The starting design was a 93-residue helical minibinder that laid its second and third helices against a DUF1064 domain-containing protein from Bacteroidota. Every structure and outcome described here was computed, and none has been tested experimentally.

Target sequence: MTYNKKYFSNKRTNKFNAKKTEYNGRYYDSILEANYAEQLDWRIKAGEIKEVIPQYKISIDVDSVHIANYYMDFKVILSDGTIEMHEVKGMETPLWRMKWRLSIALNPDWKFVLIK

Starting binder: EEEEEEEMEKNFKKNMKKYNKAVKFFDKAFDKIEDDDGDEKLKKPLKVFAKIFDKALEEAYKEDDEDDIEEIMQIFNAMFRLAKRLKKRRKKS

Here is the predicted structure of the unmutated complex.
Amino acid sequence: MTYNKKYFSNKRTNKFNAKKTEYNGRYYDSILEANYAEQLDWRIKAGEIKEVIPQYKISIDVDSVHIANYYMDFKVILSDGTIEMHEVKGMETPLWRMKWRLSIALNPDWKFVLIK
Amino acid sequence: EEEEEEEMEKNFKKNMKKYNKAVKFFDKAFDKIEDDDGDEKLKKPLKVFAKIFDKALEEAYKEDDEDDIEEIMQIFNAMFRLAKRLKKRRKKS
């Protein structure tokens, strides 16, 4: 076995660490994300939001060239059909910043919202 | 341990050499793209990429984030192909 102790430690921590927050039958990566999901549900009940899709995959493609995938925390479809992409941001990394800006540049009809 | 550090240093130097060549290529491509009134859908992602690539790669190397470095370079390779396509389209028009 060529794997070291770090692999086994990370596997155990990641698999048995239920620090993810459960809300309405779905697990979220953080308590902030779960709380935001609850807020979105209230806006659905109020008739403002038609649909919310958690962990929506944006395929960043230009001229049929695949650049990257970006998993948005929430795709929000308003009752009037407006599409918004909501990210509950914990840590900003250089890679995330690149994907965020590329997604905005390629989708001018979508509204992008960063929630802290 | 010492061999891993030497390998990482060699990989860093190799990637920085590719980066320097890529910057020269993008500088030439952007000069021609800025003067061309076509294909804004192709120009926007190239402009975004050019503004943030060098800082993103530098920060990922400083953090020794091998997964991010790999994906940043995959994005670079895709953008390089895109820039070559745009250059060919300008010759046709």

The binder's second helix followed a target helix running from Pro94 to Leu106, with binder Val48, Phe49 and Ile52 gathered around target Met98, Arg101 and Leu102. The third helix brought Ile75, Ala78, Met79 and Leu82 against target strand residues Val62, Ile67 and Ala68. Salt bridges lined the rim, joining binder Glu59 to target Arg97, Glu71 to Lys99, and both Arg85 and Arg89 to Asp63. Each round changed the parent, meaning the best design so far, and was compared with it.

## Round 1: Arg81

The first change was arginine 81 to glutamine, in the third helix, where the arginine only grazed target Val65 and His66. It was predicted to be neutral, and the parent stayed. The glutamine made no lasting contact, suggesting that little depended on this glancing approach.

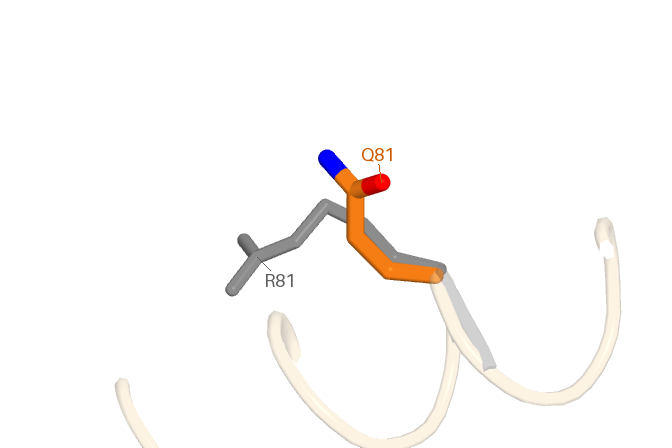
Arginine 81 to glutamine, with no target residue near enough to draw; in the close-ups, old side chains are gray, new ones orange and target residues blue. In every panel, a dashed line is a polar contact in that particular model; the text goes by what most predictions agree on, which may be fewer bonds.

## Round 2: Ala78

One turn away, alanine 78, which rested on target Ile67, went to lysine. Computed binding went up, and this design became the parent. The lysine lay along target Val65, His66 and Ile67 and hydrogen-bonded to the backbone of the last two, although binder Leu42 left target Asp63. Lysine probably suited the strand because its methylenes can cover side chains while its amino group reaches exposed carbonyls.

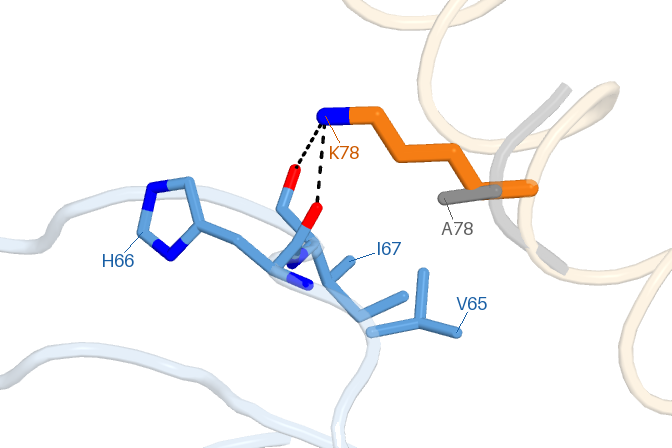
Alanine 78 to lysine, with target Val65, His66 and Ile67.

## Round 3: Phe49 and Arg89

This round combined phenylalanine 49 to tryptophan with arginine 89 to lysine. The phenylalanine had sat on target Met98, and the arginine had paired with target Asp63. The combination was predicted to be strongly deleterious and was dropped. Trp49 reached target Ile60, Val62, Ile67, Leu102 and Leu106, but the binder shifted, its Lys44 and Pro45 lost their contacts, and Lys89 formed no salt bridge. The larger ring may have displaced the helix, though the two changes could not be separated.

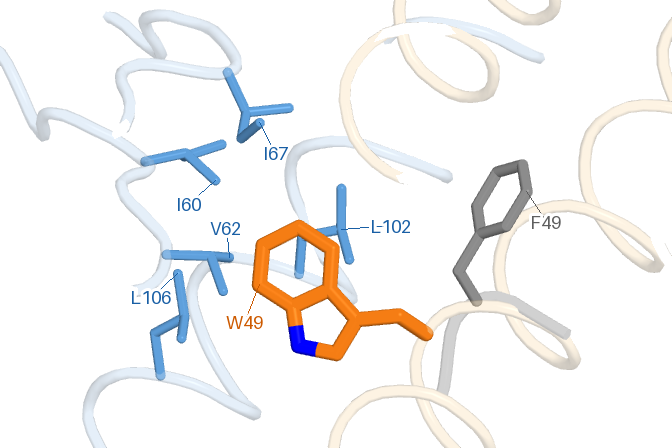
Phenylalanine 49 to tryptophan, with target Ile60, Val62, Ile67, Leu102 and Leu106.

## Round 4: Ile52

Isoleucine 52, lying against target Met98 and Arg101, was changed to tyrosine. This was predicted to be tolerated, without displacing the parent. The tyrosine kept both partners and added target Arg97. The binder moved, gaining contacts at target Pro94 and Leu95 but losing the Glu59 salt bridge and the hydrogen bond from Lys78 to target Ile67, so gains and losses may have cancelled.

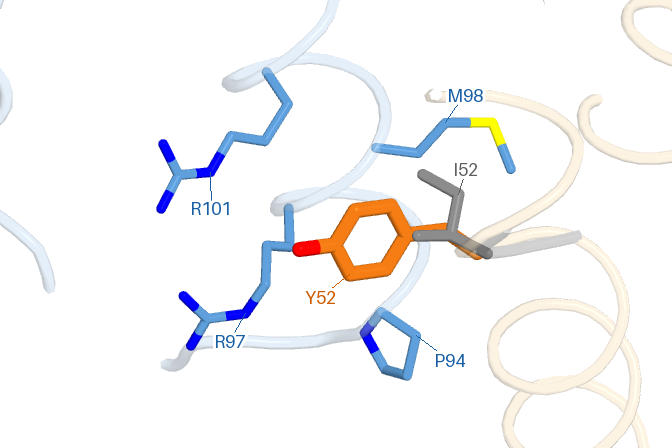
Isoleucine 52 to tyrosine, with target Pro94, Arg97, Met98 and Arg101.

## Round 5: Glu63 and Arg89

Glutamate 63 to arginine, where the second helix just brushed target Pro94, came with arginine 89 to leucine, at the salt bridge to target Asp63. Computed binding held level, and neither was kept. Arg63 packed against Pro94 and hydrogen-bonded to the backbone of target Glu92, while Leu89 found no partner and Lys78 lost some packing. The Arg89 bridge was either dispensable or compensated for.

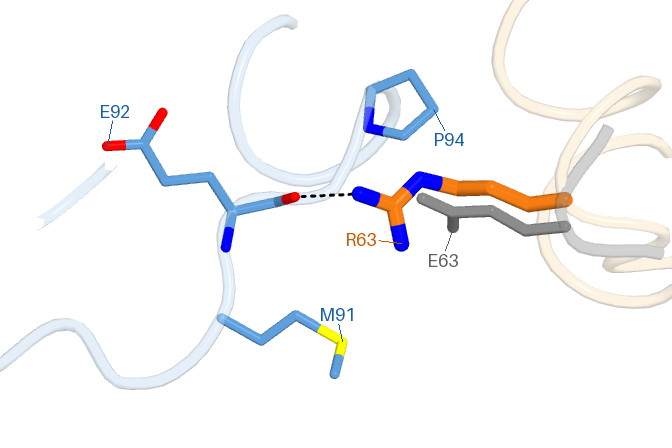
Glutamate 63 to arginine, with target Met91, Glu92 and Pro94.

## Round 6: Pro45 and Asp65

Proline 45 to alanine was paired with aspartate 65 to phenylalanine. The proline had packed against target Val62 and Leu106, while the aspartate, in the loop between the second and third helices, had no steady partner. The pair was predicted to be damaging and was set aside. Phe65 reached target Thr93 and Pro94, but Ala45 made no stable contact. The binder shifted, taking Val48 off target Arg101 and Leu102 and bringing Phe49 onto Val62, Leu102 and Leu106. The new packing apparently did not repay the old.

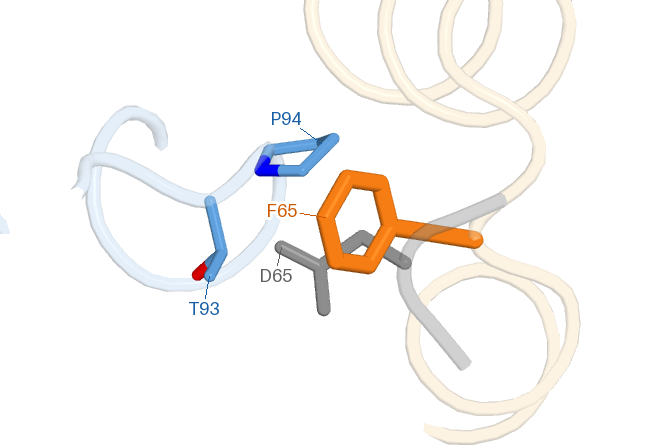
Aspartate 65 to phenylalanine, with target Thr93 and Pro94.

## Round 7: Phe49 and Asp68

Next came phenylalanine 49 to glutamate and aspartate 68 to methionine, at residues touching target Met98 and Leu95 respectively. Computed binding fell sharply, leaving the parent in place. Both new side chains kept those partners, but the binder moved, losing the Glu59 salt bridge and part of the Lys78 packing. A carboxylate in nonpolar surroundings is costly to desolvate, making Glu49 the likelier cause, though it was not tested alone.

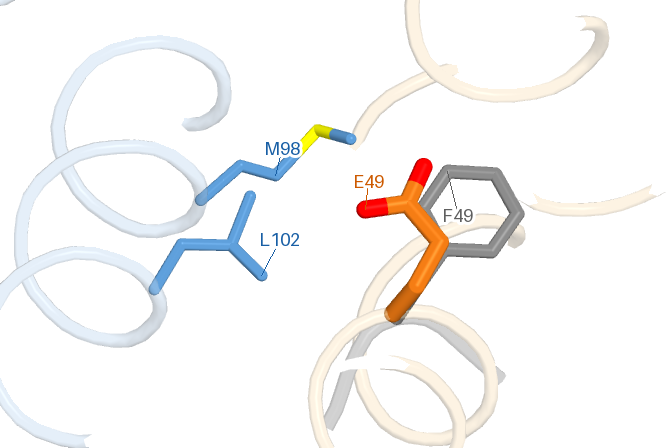
Phenylalanine 49 to glutamate, with target Met98 and Leu102.

## Round 8: Pro45 and Asp65

Proline 45 to alanine, beside target Val62 and Leu106, returned with aspartate 65 to leucine at the unengaged loop position. Together they were predicted to be beneficial, and both passed into the new parent. Leu65 packed on target Pro94, Ala45 and Leu42 met Val62, and Lys41 reached Leu106. Only residue 65 differed from round 6, so leucine evidently fitted better than phenylalanine, perhaps by covering the proline ring without moving the binder. The alanine's own contribution remained unknown.

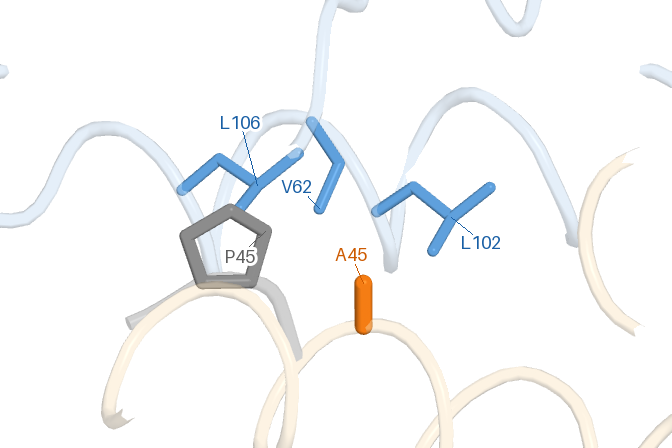
Proline 45 to alanine, with target Val62, Leu102 and Leu106.

## Round 9: Glu63 and Glu66

Glutamate 63 to proline and glutamate 66 to leucine altered the helix ends flanking the loop, where neither glutamate now held a target contact. Computed binding went down, and the parent was retained. Neither replacement engaged the target. Binder Ala60 gained target Pro94 while Leu65 lost it, hinting at a rearranged loop.

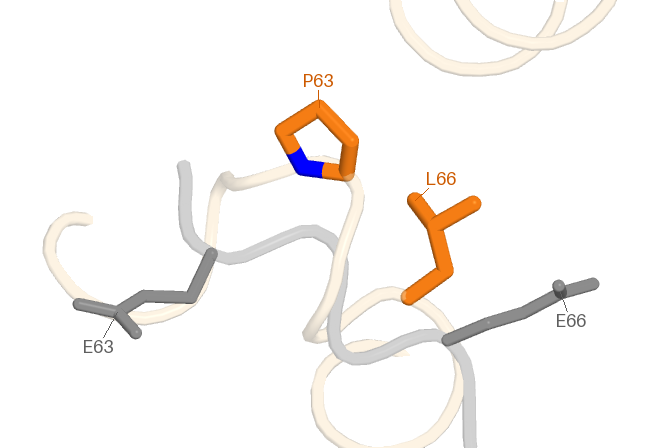
Glutamate 63 to proline and glutamate 66 to leucine, with no target residue near enough to draw.

## Round 10: Asp64

Within the loop, aspartate 64, which had no regular target partner, went to isoleucine. This was predicted to be highly damaging and was discarded. The binder shifted, yet the isoleucine made no steady contact, so the contacts did not explain the result. Aspartate often stabilizes turns, and a beta-branched residue may have disfavored this one.

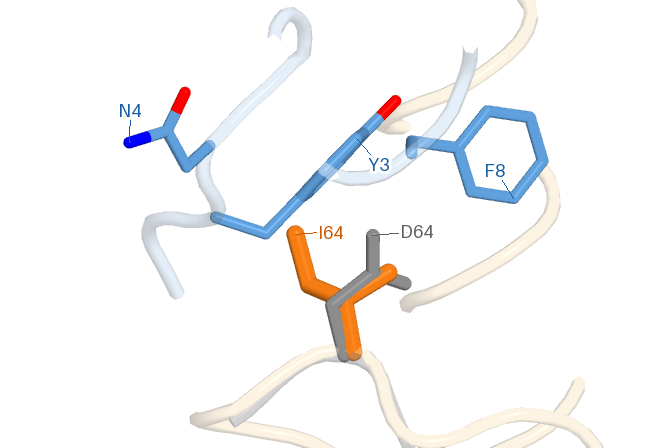
Aspartate 64 to isoleucine, with target Tyr3, Asn4 and Phe8.

## Round 11: Glu63

Glutamate 63 to proline was then tried alone, again replacing a residue with no firm target contact. It was predicted to be deleterious and was not kept. The proline engaged nothing, and Leu65 again left target Pro94, so this change could account for round 9. Proline lacks a backbone amide hydrogen and probably distorted the end of the helix.

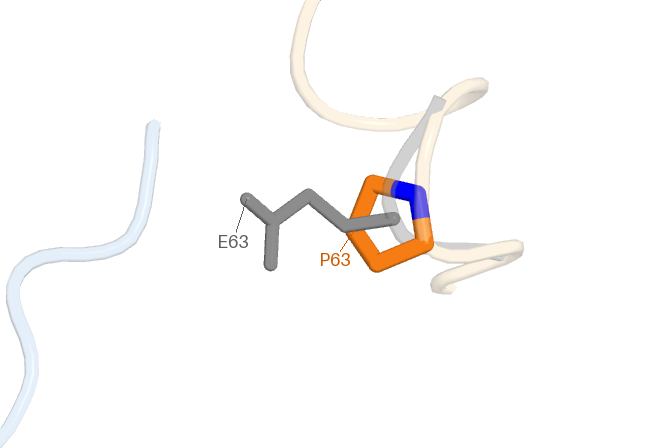
Glutamate 63 to proline, with no target residue near enough to draw.

## Round 12: Glu63 and Ile72

The same glutamate 63 to proline was combined with isoleucine 72 to valine, where the third helix touched target Leu95. Computed binding dropped steeply, and the parent stood. Val72 contacted both Leu95 and Met98, and binder Leu82 gained target Asp63, but Met79 lost target Leu102. The drop exceeded that for the proline alone, suggesting that the shorter side chain added a cost, at least in this background.

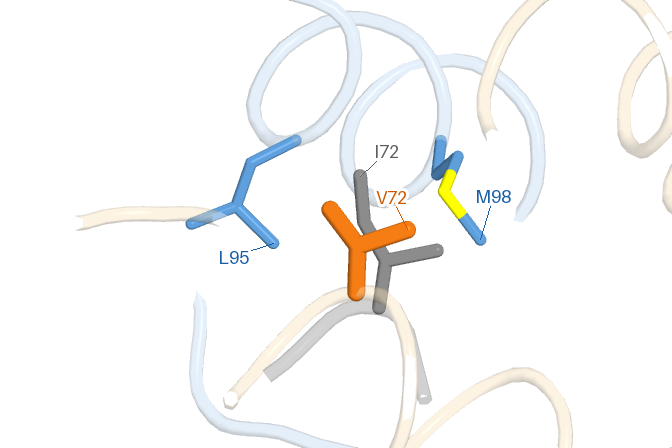
Isoleucine 72 to valine, with target Leu95 and Met98.

## Round 13: Glu9

Glutamate 9 to phenylalanine changed a first-helix residue that did not engage the target. The change was predicted to be neutral and was left behind. Although the binder's position altered, the ring found no partner, presumably being too far from the interface.

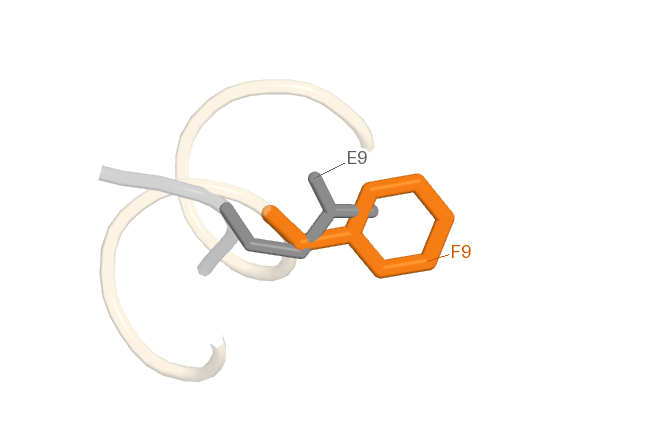
Glutamate 9 to phenylalanine, with no target residue near enough to draw.

## Round 14: Glu6

Glutamate 6, also clear of the target, was changed to aspartate. Computed binding was essentially unchanged, and so the parent remained. The aspartate preserved the charge and likewise made no contact.

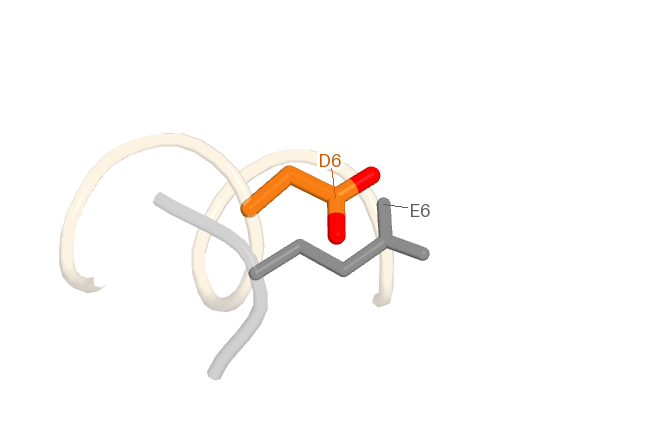
Glutamate 6 to aspartate, with no target residue near enough to draw.

## Round 15: Leu65 and Glu66

Leucine 65 to phenylalanine, at the contact with target Pro94, came with glutamate 66 to methionine at its unengaged neighbor. The pair was predicted to be severely deleterious and went no further. Phe65 touched target Thr93 and Pro94, while Met66 had no partner. Binder Lys41, Leu42 and Ala45 lost their contacts, and Phe49 moved onto target Val62, Leu102 and Leu106. The resemblance to round 6 pointed toward the phenylalanine, without clearing the methionine.

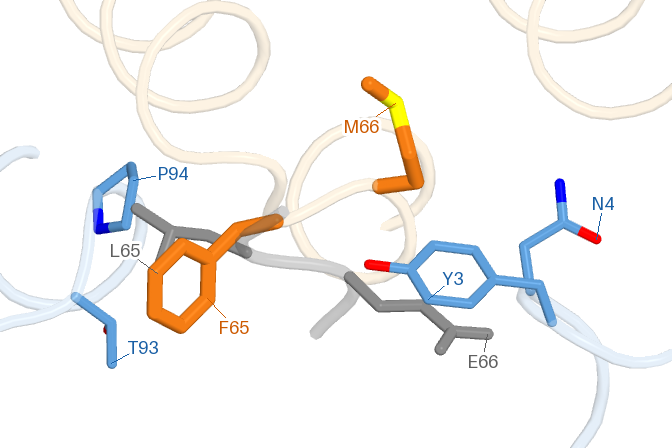
Leucine 65 to phenylalanine and glutamate 66 to methionine, with target Tyr3, Asn4, Thr93 and Pro94.

## Round 16: Val48

Valine 48, seated against target Arg101 and Leu102, went to glutamine. Computed binding went down by a large margin, and the valine stayed. The glutamine merely skimmed target Ala105, and the binder moved, taking Ala45 off Val62 and Phe49 off Met98 while Phe53 and Ala56 came onto Met98. A longer, polar side chain probably could not nest where the compact valine had.

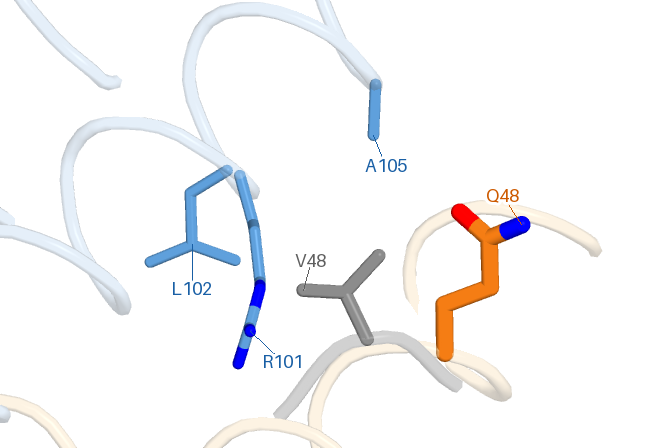
Valine 48 to glutamine, with target Arg101, Leu102 and Ala105.

## Round 17: Glu59

Glutamate 59 to lysine reversed the charge of a residue that packed on target Pro94 and paired with Arg97. It was predicted to be tolerated, though not adopted. The lysine kept Pro94 despite sitting near the like-charged arginine, suggesting that this rim salt bridge was worth little. Binder Leu65 also lost Pro94, so that loss alone was unlikely to explain round 11.

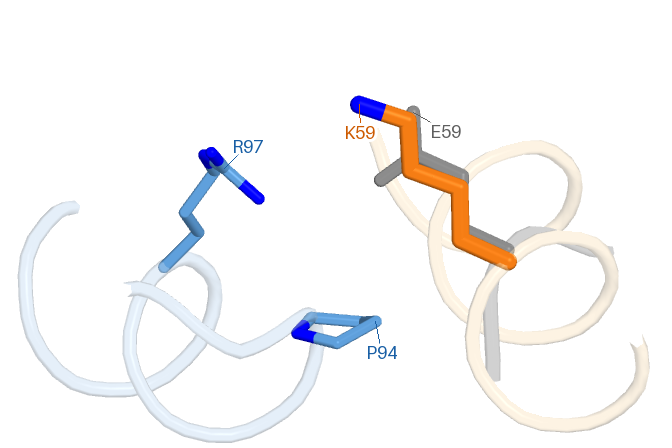
Glutamate 59 to lysine, with target Pro94 and Arg97.

## Round 18: Glu63

Glutamate 63, without a steady partner in the parent, was changed to glutamine. Computed binding stayed about level, and the parent was kept. The glutamine only brushed target Pro94. With the arginine and proline results, this suggested that the position needed a helix-compatible residue more than a particular charge.

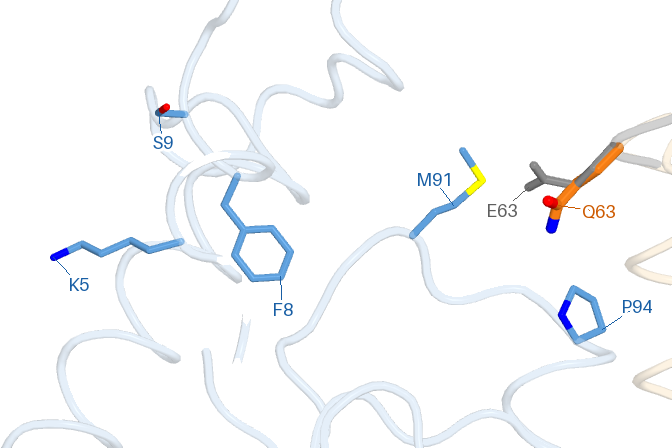
Glutamate 63 to glutamine, with target Lys5, Phe8, Ser9, Met91 and Pro94.

## Round 19: Leu65

Leucine 65, packed against target Pro94, went to valine. This was predicted to be very damaging, and the leucine was retained. Valine still reached Pro94, but the binder shifted much as it had with phenylalanine: Lys41 left target Leu106, Leu42 and Ala45 left Val62, and Phe49 moved onto Val62 and Leu102. Hydrophobicity alone was apparently insufficient, and leucine's length and shape may have set how the whole binder sat.

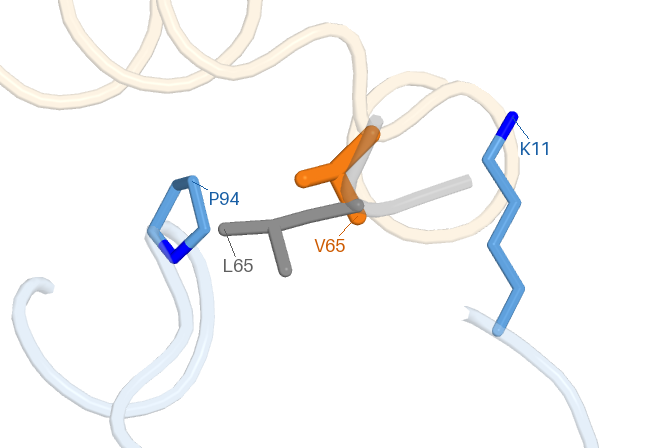
Leucine 65 to valine, with target Lys11 and Pro94.

## The design that emerged

The best design came from round 8 and carried alanine 78 to lysine, proline 45 to alanine and aspartate 65 to leucine. It was predicted to bind better than the start, with a confidently modelled interface.

Final binder: EEEEEEEMEKNFKKNMKKYNKAVKFFDKAFDKIEDDDGDEKLKKALKVFAKIFDKALEEAYKEDLEDDIEEIMQIFNKMFRLAKRLKKRRKKS

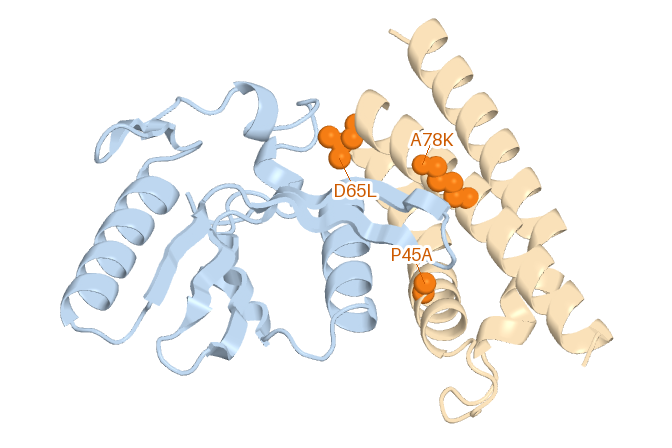
The final complex, with the target pale blue, the binder pale orange and the side chains that differ from the start as orange spheres.

The predictions favored a nonpolar center over target Leu95, Met98, Leu102 and Ile67, supplied by binder Val48, Phe49, Ile52, Ile72, Ile75 and Met79. Position 48 preferred compact valine to glutamine, whereas 52 had room for tyrosine. Phenylalanine at 49 and isoleucine at 72 looked safest, although their replacements were only tried alongside other changes.

At the edges, the models favored lysine at 78, lying along the target strand and bonding to its backbone, and leucine at 65 against target Pro94, in a design with Leu42 and Ala45 on target Val62. The salt bridges from binder 59 and 89 appeared negotiable, while those from Glu71 and Arg85 were never directly tested.

The predictions argued against proline at binder 63, isoleucine at 64, and valine or phenylalanine at 65, even though the first two positions made no steady target contact. They favored side chains that added contact while leaving the two helices seated, since new packing that moved the whole binder never improved computed binding.